Researcher: The target is a bacterial CBS domain-containing protein: MDIVDTLSAILNHKKSRAVWTIPPDHMVFEAIQLMSGKNIGALPVVRDTVLVGIVSERDYTRKVILKGRSSRDTPVGDIMTEDLVTADPSMKVLSALQLMTERSIRHLPVVVDEELTGIVSIGDLVRHVISCQAALIDQLKDYVLGPSPR

The starting binder has 82 residues: MSLRERFEKAERLFKRVKNLKFNSKKAKTFKEVLKILLKFIKKQLSSDGGDERFVSAMLDAFFRLYRSFFDDDELFEAFKDD

Predicted starting complex, target first:
Amino acid sequence: MDIVDTLSAILNHKKSRAVWTIPPDHMVFEAIQLMSGKNIGALPVVRDTVLVGIVSERDYTRKVILKGRSSRDTPVGDIMTEDLVTADPSMKVLSALQLMTERSIRHLPVVVDEELTGIVSIGDLVRHVISCQAALIDQLKDYVLGPSPR
Amino acid sequence: MSLRERFEKAERLFKRVKNLKFNSKKAKTFKEVLKILLKFIKKQLSSDGGDERFVSAMLDAFFRLYRSFFDDDELFEAFKDD
Repeated sequence: MDIVDTLSAILNHKKSRAVWTIPPDHMVFEAIQLMSGKNIGALPVVRDTVLVGIVSERDYTRKVILKGRSSRDTPVGDIMTEDLVTADPSMKVLSALQLMTERSIRHLPVVVDEELTGIVSIGDLVRHVISCQAALIDQLKDYVLGPSPR
Repeated sequence: MSLRERFEKAERLFKRVKNLKFNSKKAKTFKEVLKILLKFIKKQLSSDGGDERFVSAMLDAFFRLYRSFFDDDELFEAFKDD
């Protein structure tokens, strides 16, 4: 792992080749089931192969639960974020962190020629940085302190 | 400790290293990541905030990153410039 890694490197290391999506006319309940079942925090919303939005657990809390709506009767399209910020696979991890901070977003769809190739979360980026740091720390501890039998 | 108090602690810790120069590209990048995390957390706390679990997780990440590099006196001194 390298600190100059790109989003493509993050996506390749996630081991899941599937990019889970949902149509905008499906109900929020189905989106929540999918997010829970796949252990993911957001879903790209796709209609006819076109990325039209993103829906997240945060959208569910703020736009469905707190508004007293039923997830079984609320279409994903009613609560999804449509003003999308996207990236391409060549974007650097640090640049993505900066973009997500500037735009106050927690999930970033990755596209190539308008085709969705994946999605990264700010947690994914932070975990990557932690992994890079952990490897460096282990190497330095060996150099400075000598090998540890632990 | 409240999220606000934890954030203020994170700010105090970052101030200790904010102006230090480091002799490693990874250490310089790591400091920049900590800076970005603080900005992100501050924005989350200042917004309509209701996602205490998310903010708490981001603070945990900050403290983990900080401790892994800057709390080890031998590592810290090995990377710090004069």

How does it sit?

Modeller: Every structure and outcome here is computed, not measured. The binder's second helix lies along the target's Leu94 to Thr101, and the following loop reaches target Arg62 and Arg106. Its third and fourth helices cover the target from Ile122 to Lys141.

Researcher: My replacements are all in the binder, and the residues they touch are the target's. Take asparagine in place of Ser24, leucine in place of Ile36 and glutamate in place of Lys39. Ser24 has no stable partner, Ile36 rests on Leu94, Leu97 and Gln98, and Lys39 grazes Thr101. Does this mutant bind more tightly?

Modeller: It is predicted to, and becomes the working design. Asn24 reaches Leu140 and Tyr143, Leu36 trades Leu94 for a backbone hydrogen bond with Thr101, and Glu39 still only grazes Thr101. Either new contact could help.

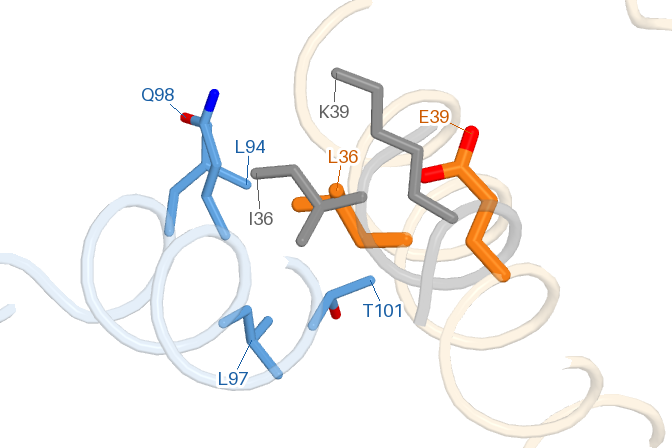
Leu36 and Glu39 near target Leu94, Leu97, Gln98 and Thr101, with old side chains gray, new ones orange and the target blue. Each close-up shows one of several predicted models, with close polar atoms joined by dashes; a bond that most other predictions lack is treated as absent in the text.

Researcher: Phe30, in the second helix, now touches Leu136. What does leucine in its place do to the complex?

Modeller: It strengthens the modelled complex, so it stays. Leu30 meets Gln133, and the binder's Phe79 gains Tyr143. A smaller hydrophobic side chain may let the helices settle better.

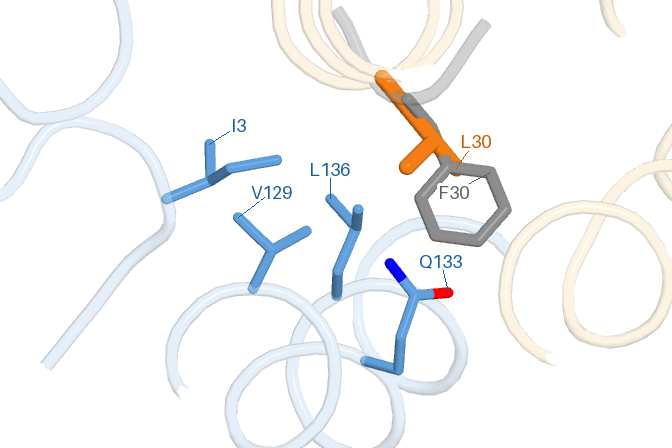
Leucine in place of Phe30, near target Gln133 and Leu136.

Researcher: Gln44 hydrogen-bonds to Ser104 and Arg106, Leu65 covers Val129 and Ile130, and Phe69 covers Ile137 and Leu140. Is affinity gained or lost with asparagine in place of Gln44, phenylalanine in place of Leu65 and lysine in place of Phe69?

Modeller: Much predicted affinity is lost, and no reliable pose emerges. Asparagine may fall short, phenylalanine may crowd, and lysine brings charge to a hydrophobic patch.

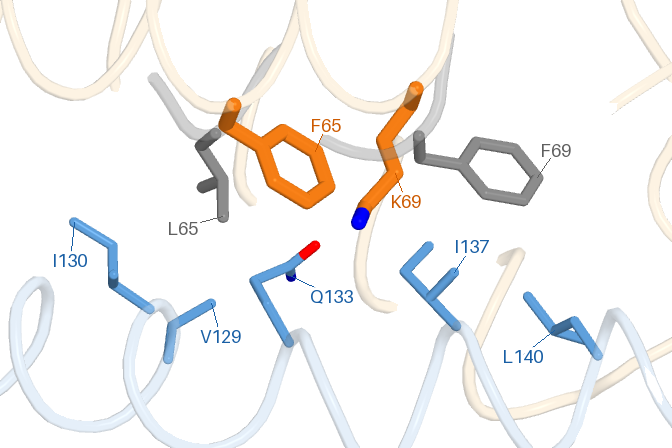
Phe65 and Lys69 laid onto the earlier pose, near target Val129, Ile130, Ile137 and Leu140.

Researcher: Should I prioritize isoleucine in place of Leu30, lysine in place of Gln44 and threonine in place of Phe54? Leu30 touches Gln133, Gln44 bonds to Ser104 and Arg106, and Phe54 lies against Arg106 and Ile122.

Modeller: No, predicted binding falls sharply and the placement is uncertain. Lysine could repel the target's Arg106, and threonine covers less than a ring.

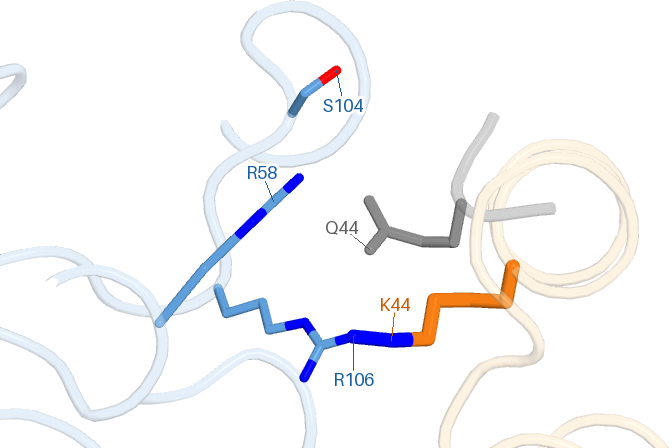
Lysine in place of Gln44, near target Arg58, Ser104 and Arg106.

Researcher: Classify histidine in place of Lys26, alanine in place of Leu30 and methionine in place of Leu36. Lys26 touches Leu136 and hydrogen-bonds to Gln139, Leu30 meets Gln133, and Leu36 meets Leu97 and Gln98.

Modeller: Strongly affinity-reducing in the prediction. Met36 keeps both partners, but His26 loses Gln139 and Ala30 hardly reaches Gln133. The binder's Glu32 also leaves Leu94, so several losses probably add up.

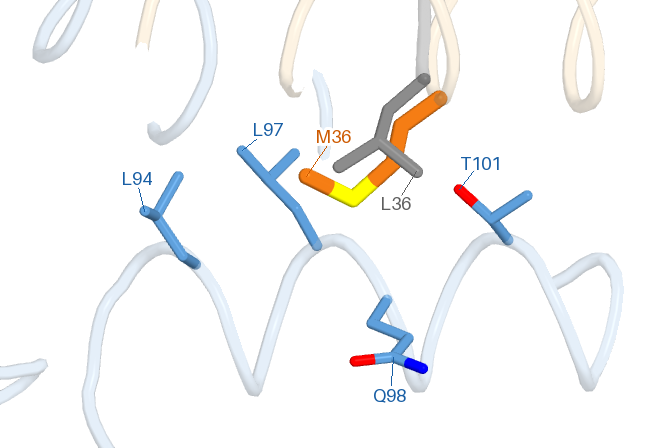
Methionine in place of Leu36, near target Leu97, Gln98 and Thr101.

Researcher: Phe40 nestles among Met100, Thr101, Ser104, Ile105, Arg106 and Ile122. Lys43 bonds to the backbone of Thr101 and Glu102, while Glu74 brushes Leu145. Do leucine in place of Phe40, phenylalanine in place of Lys43 and arginine in place of Glu74 weaken or strengthen binding?

Modeller: They weaken predicted binding greatly, leaving no dependable pose. Leucine may underfill the pocket, and phenylalanine cannot donate lysine's hydrogen bonds.

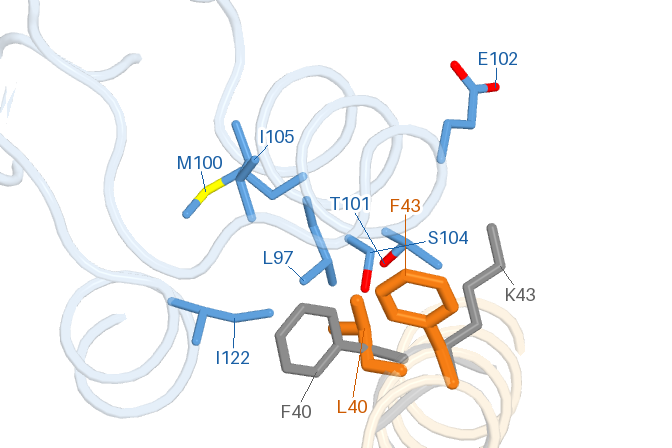
Leu40 and Phe43 laid onto the earlier pose, near target Thr101, Glu102, Ile105 and Ile122.

Researcher: Is binding tighter with histidine in place of Lys26, glutamate in place of Asp51 and lysine in place of Leu65? Lys26 holds Leu136 and Gln139, Asp51 forms a salt bridge with Arg106, and Leu65 covers Val129 and Ile130.

Modeller: No, it is predicted to be far weaker, with no settled pose. Burying lysine's charge against hydrophobic residues is one plausible cause.

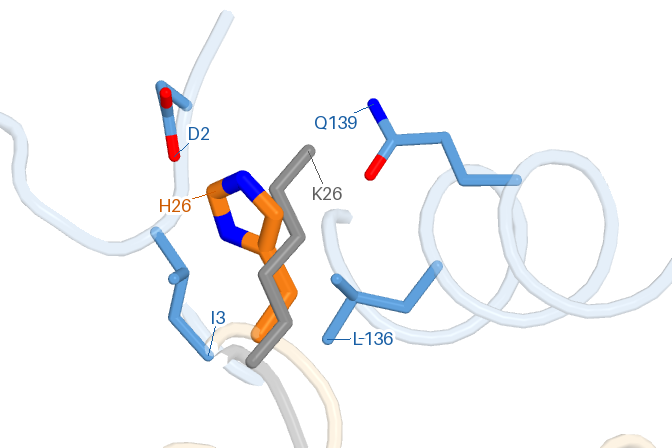
Histidine in place of Lys26, near target Leu136 and Gln139.

Researcher: What about arginine in place of Lys26, glutamate in place of Ser47 and leucine in place of Ala61? Lys26 has those same partners, Ser47 skims Arg58, and Ala61 skims Val126 and Ile130.

Modeller: The modelled complex strengthens, making this the working design. Arg26 touches Met1 and Leu136, Glu47 pairs with Arg58 and hydrogen-bonds to Ser104, and Leu61 rests on Val126. The charge pairing and added bulk may outweigh lost contacts with Met100, Ile122, Val129 and Gln139.

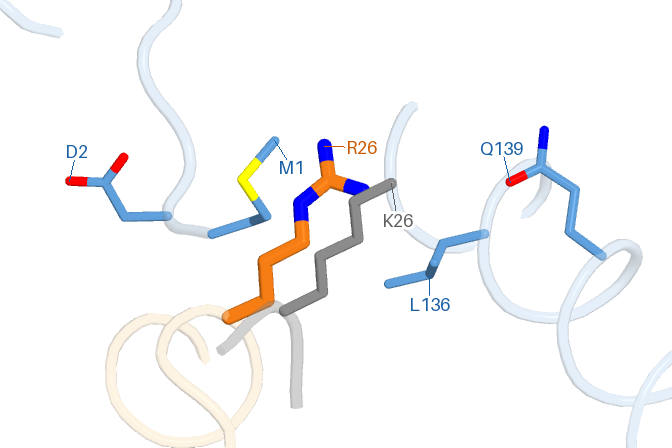
Arginine in place of Lys26, near target Met1, Leu136 and Gln139.

Researcher: Glu32, in the second helix, leans on Leu94. Does arginine in its place gain or lose affinity?

Modeller: It loses a great deal of predicted affinity. Arg32 hydrogen-bonds to Gln98 but leaves Leu94. Lost packing or reversed charge may matter, though the contacts hardly explain so large a drop.

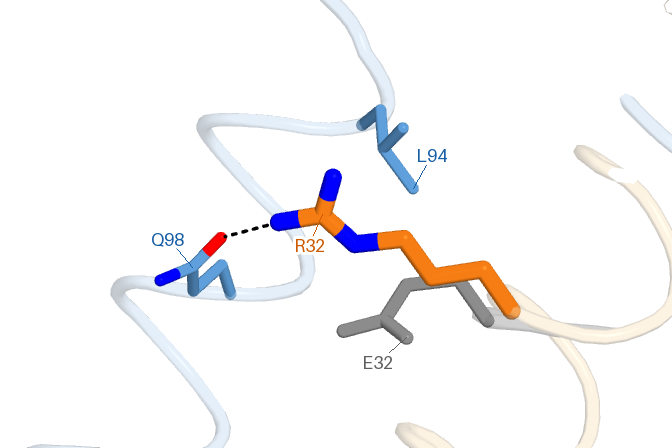
Arginine in place of Glu32, near target Leu94 and Gln98.

Researcher: Val33 touches Leu97, Phe40 fills its pocket, and Glu47 holds Arg58 and Ser104. Is a mutant with isoleucine in place of Val33, arginine in place of Phe40 and methionine in place of Glu47 a priority?

Modeller: No, expected binding plunges and no pose is trustworthy. Methionine cannot keep the salt bridge, and Arg40 would put positive charge beside the target's Arg106.

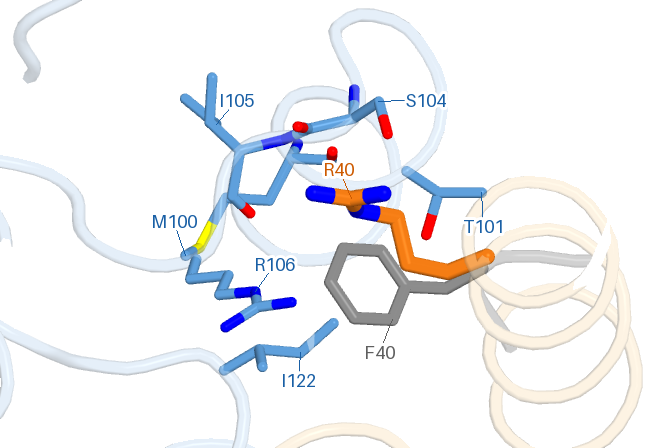
Arg40 laid onto the earlier pose, near target Ile105, Arg106 and Ile122.

Researcher: How would you class arginine in place of Phe40 alongside tyrosine in place of Asp72 and leucine in place of Phe79? Asp72 pairs with Lys141, and Phe79 rests on Leu140.

Modeller: As heavily affinity-reducing, with no credible predicted pose. Arg40 is again a suspect, but tyrosine also removes a charge pair.

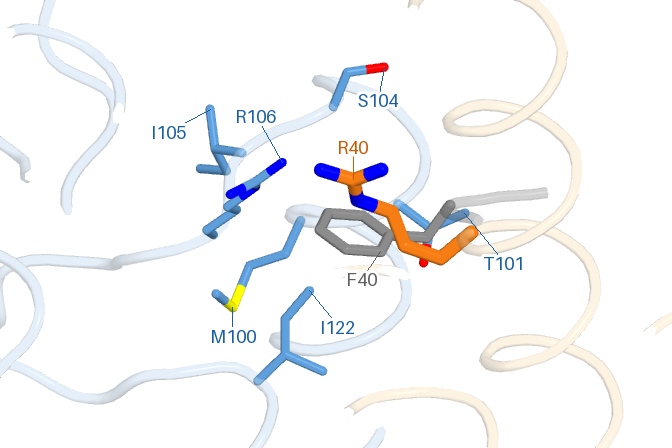
Arginine in place of Phe40, near target Thr101, Arg106 and Ile122.

Researcher: Asp51 pairs with Arg106, Met58 brushes Ile122 and Gly123, and Leu75 covers Ile137 and Leu140. Which way does binding go with asparagine in place of Asp51, phenylalanine in place of Met58 and glutamate in place of Leu75?

Modeller: Steeply down in the prediction, without a clear pose. Neutralizing the aspartate, crowding the interface and charging a hydrophobic contact could each contribute.

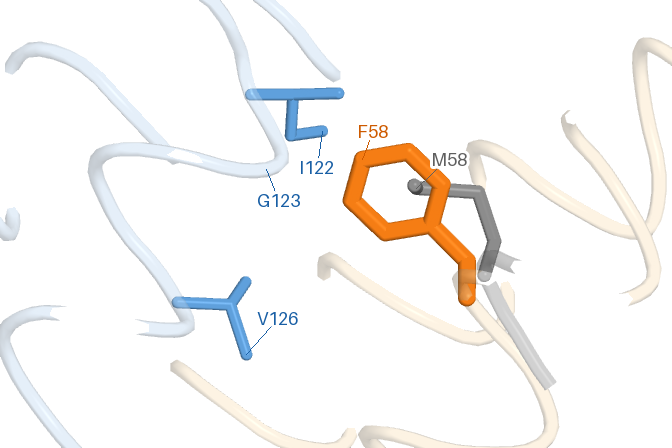
Phe58 laid onto the earlier pose, near target Ile122, Gly123 and Val126.

Researcher: Do tyrosine in place of Leu36, valine in place of Phe40 and asparagine in place of Asp51 tighten binding? Those positions hold Leu97, Gln98 and Thr101, the pocket, and Arg106, respectively.

Modeller: No, predicted binding is much weaker and the pose is unresolved. Tyrosine may be too bulky and valine too small, while asparagine forfeits the salt bridge.

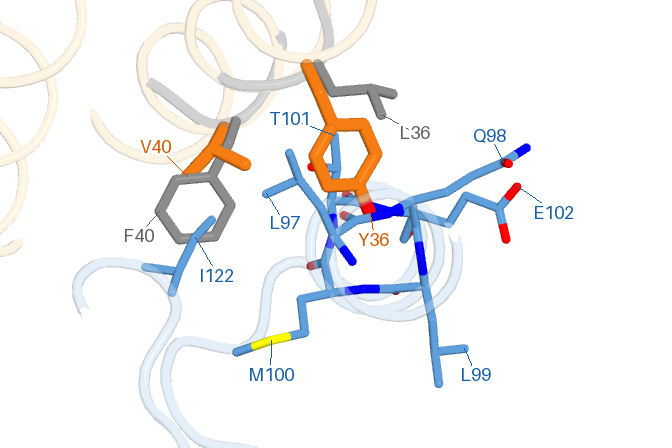
Tyr36 and Val40 laid onto the earlier pose, near target Leu97, Gln98, Thr101 and Ile122.

Researcher: Leu30 touches Gln133, Leu61 touches Val126, and Phe69 now just skims Gln133 and Ile137. What do phenylalanine in place of Leu30, alanine in place of Leu61 and leucine in place of Phe69 do?

Modeller: They weaken the modelled complex. Phe30 reaches Ile3, Val129, Gln133 and Leu136, and Leu69 meets Gln133 and Ile137. However, Ala61 scarcely reaches Val126, and the binder's Leu36 loses its bond with Thr101. Wider contact need not mean a better fit.

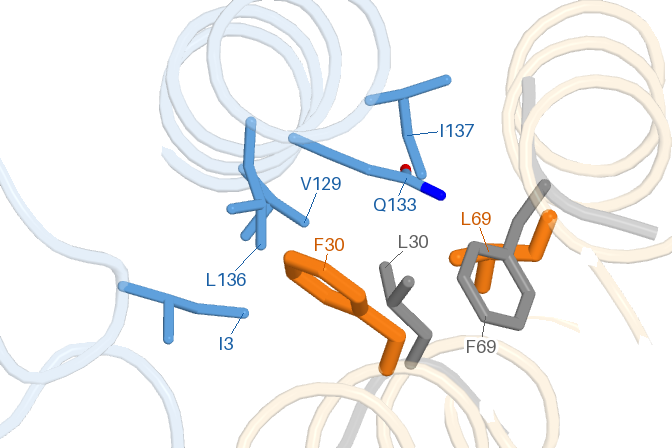
Phe30 and Leu69 near target Val129, Gln133, Leu136 and Ile137.

Researcher: Is affinity gained or lost with isoleucine in place of Glu32, proline in place of Glu39 and valine in place of Leu65? The old residues touch Leu94, Thr101 (faintly) and Ile130, respectively.

Modeller: Predicted affinity is lost, and the binder shifts. Val65 keeps Ile130, but Ile32 and Pro39 have no lasting partners. Proline may distort the second helix, whose contacts with Gln133 and Ile105 slip.

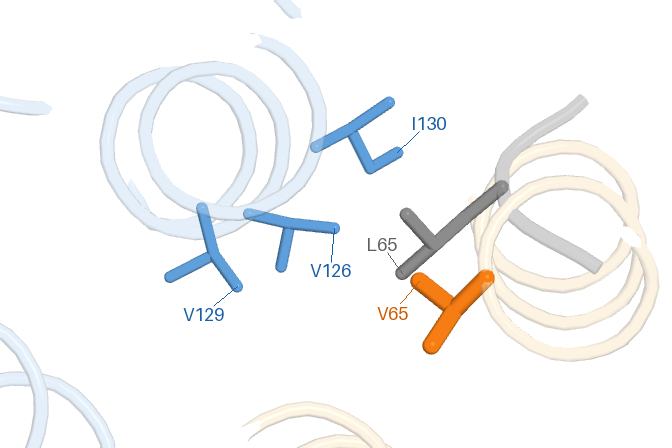
Valine in place of Leu65, near target Val126, Val129 and Ile130.

Researcher: Lys25 touches Asp2, Leu30 touches Gln133, and Phe40 occupies the pocket. Should I favor tyrosine in place of Lys25, proline in place of Leu30 and histidine in place of Phe40?

Modeller: No, computed binding drops a long way, with no convincing pose. Proline could break the helix, and histidine is smaller and more polar than phenylalanine.

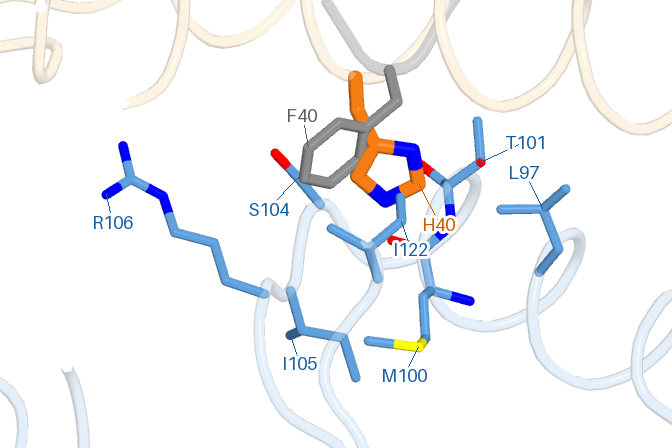
His40 laid onto the earlier pose, near target Thr101, Ile105 and Ile122.

Researcher: Classify aspartate in place of Gly49, alanine in place of Leu65 and valine in place of Ser68. Gly49 has no regular partner, Leu65 touches Ile130, and Ser68 grazes Gln133 and Ile137.

Modeller: Affinity-enhancing in the prediction, so all three are kept. Asp49 forms a salt bridge with Arg58 and touches Arg62, Ala65 retains Ile130, and Val68 rests on Ala134 and Ile137. Charge pairing and closer hydrophobic packing may both help.

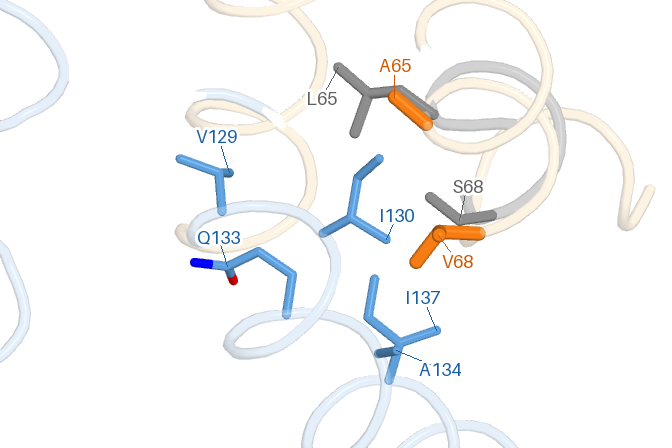
Val68 and Ala65 near target Ile130, Ala134 and Ile137.

Researcher: Which design is best overall?

Modeller: That one, with a confidently modelled interface and far better predicted binding than the start: MSLRERFEKAERLFKRVKNLKFNNKRAKTLKEVLKLLLEFIKKQLSEDDGDERFVSAMLDLFFRAYRVFFDDDELFEAFKDD

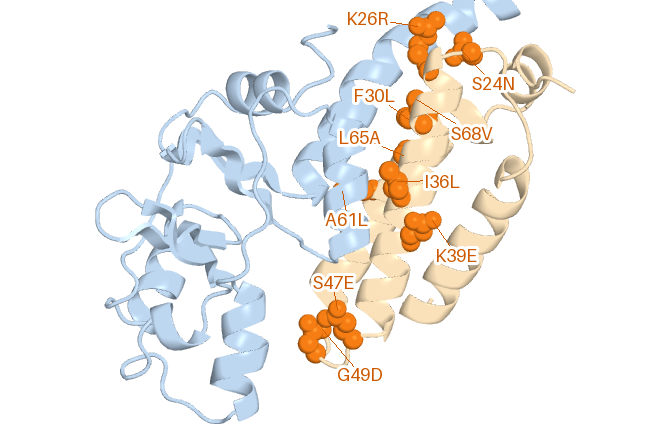
The final complex, with the target pale blue, the binder pale orange and side chains that differ from the start as orange spheres.

Researcher: What does this target want from a binder?

Modeller: The predictions favor a hydrophobic face with polar anchors. On the binder, Phe40 fills the pocket by target Thr101, Ile105 and Ile122, while Val33 and Leu36 cover Leu97. Leu61, Ala65, Val68, Phe69 and Phe79 follow the target's helix from Val126 to Val144. Acidic binder residues at 47, 49 and 51 meet target Arg58, Arg62 and Arg106, and another at 72 meets Lys141. The binder's Lys43 and Gln44 supply hydrogen bonds beside the pocket.

Only two preferences are isolated, leucine over phenylalanine at binder position 30 and glutamate over arginine at 32. The rest are inferred from contacts and grouped replacements. With that caution, the predictions argue against replacing Phe40, putting charge on hydrophobic contacts, removing the acids that face the target's arginines, and placing proline in the second helix.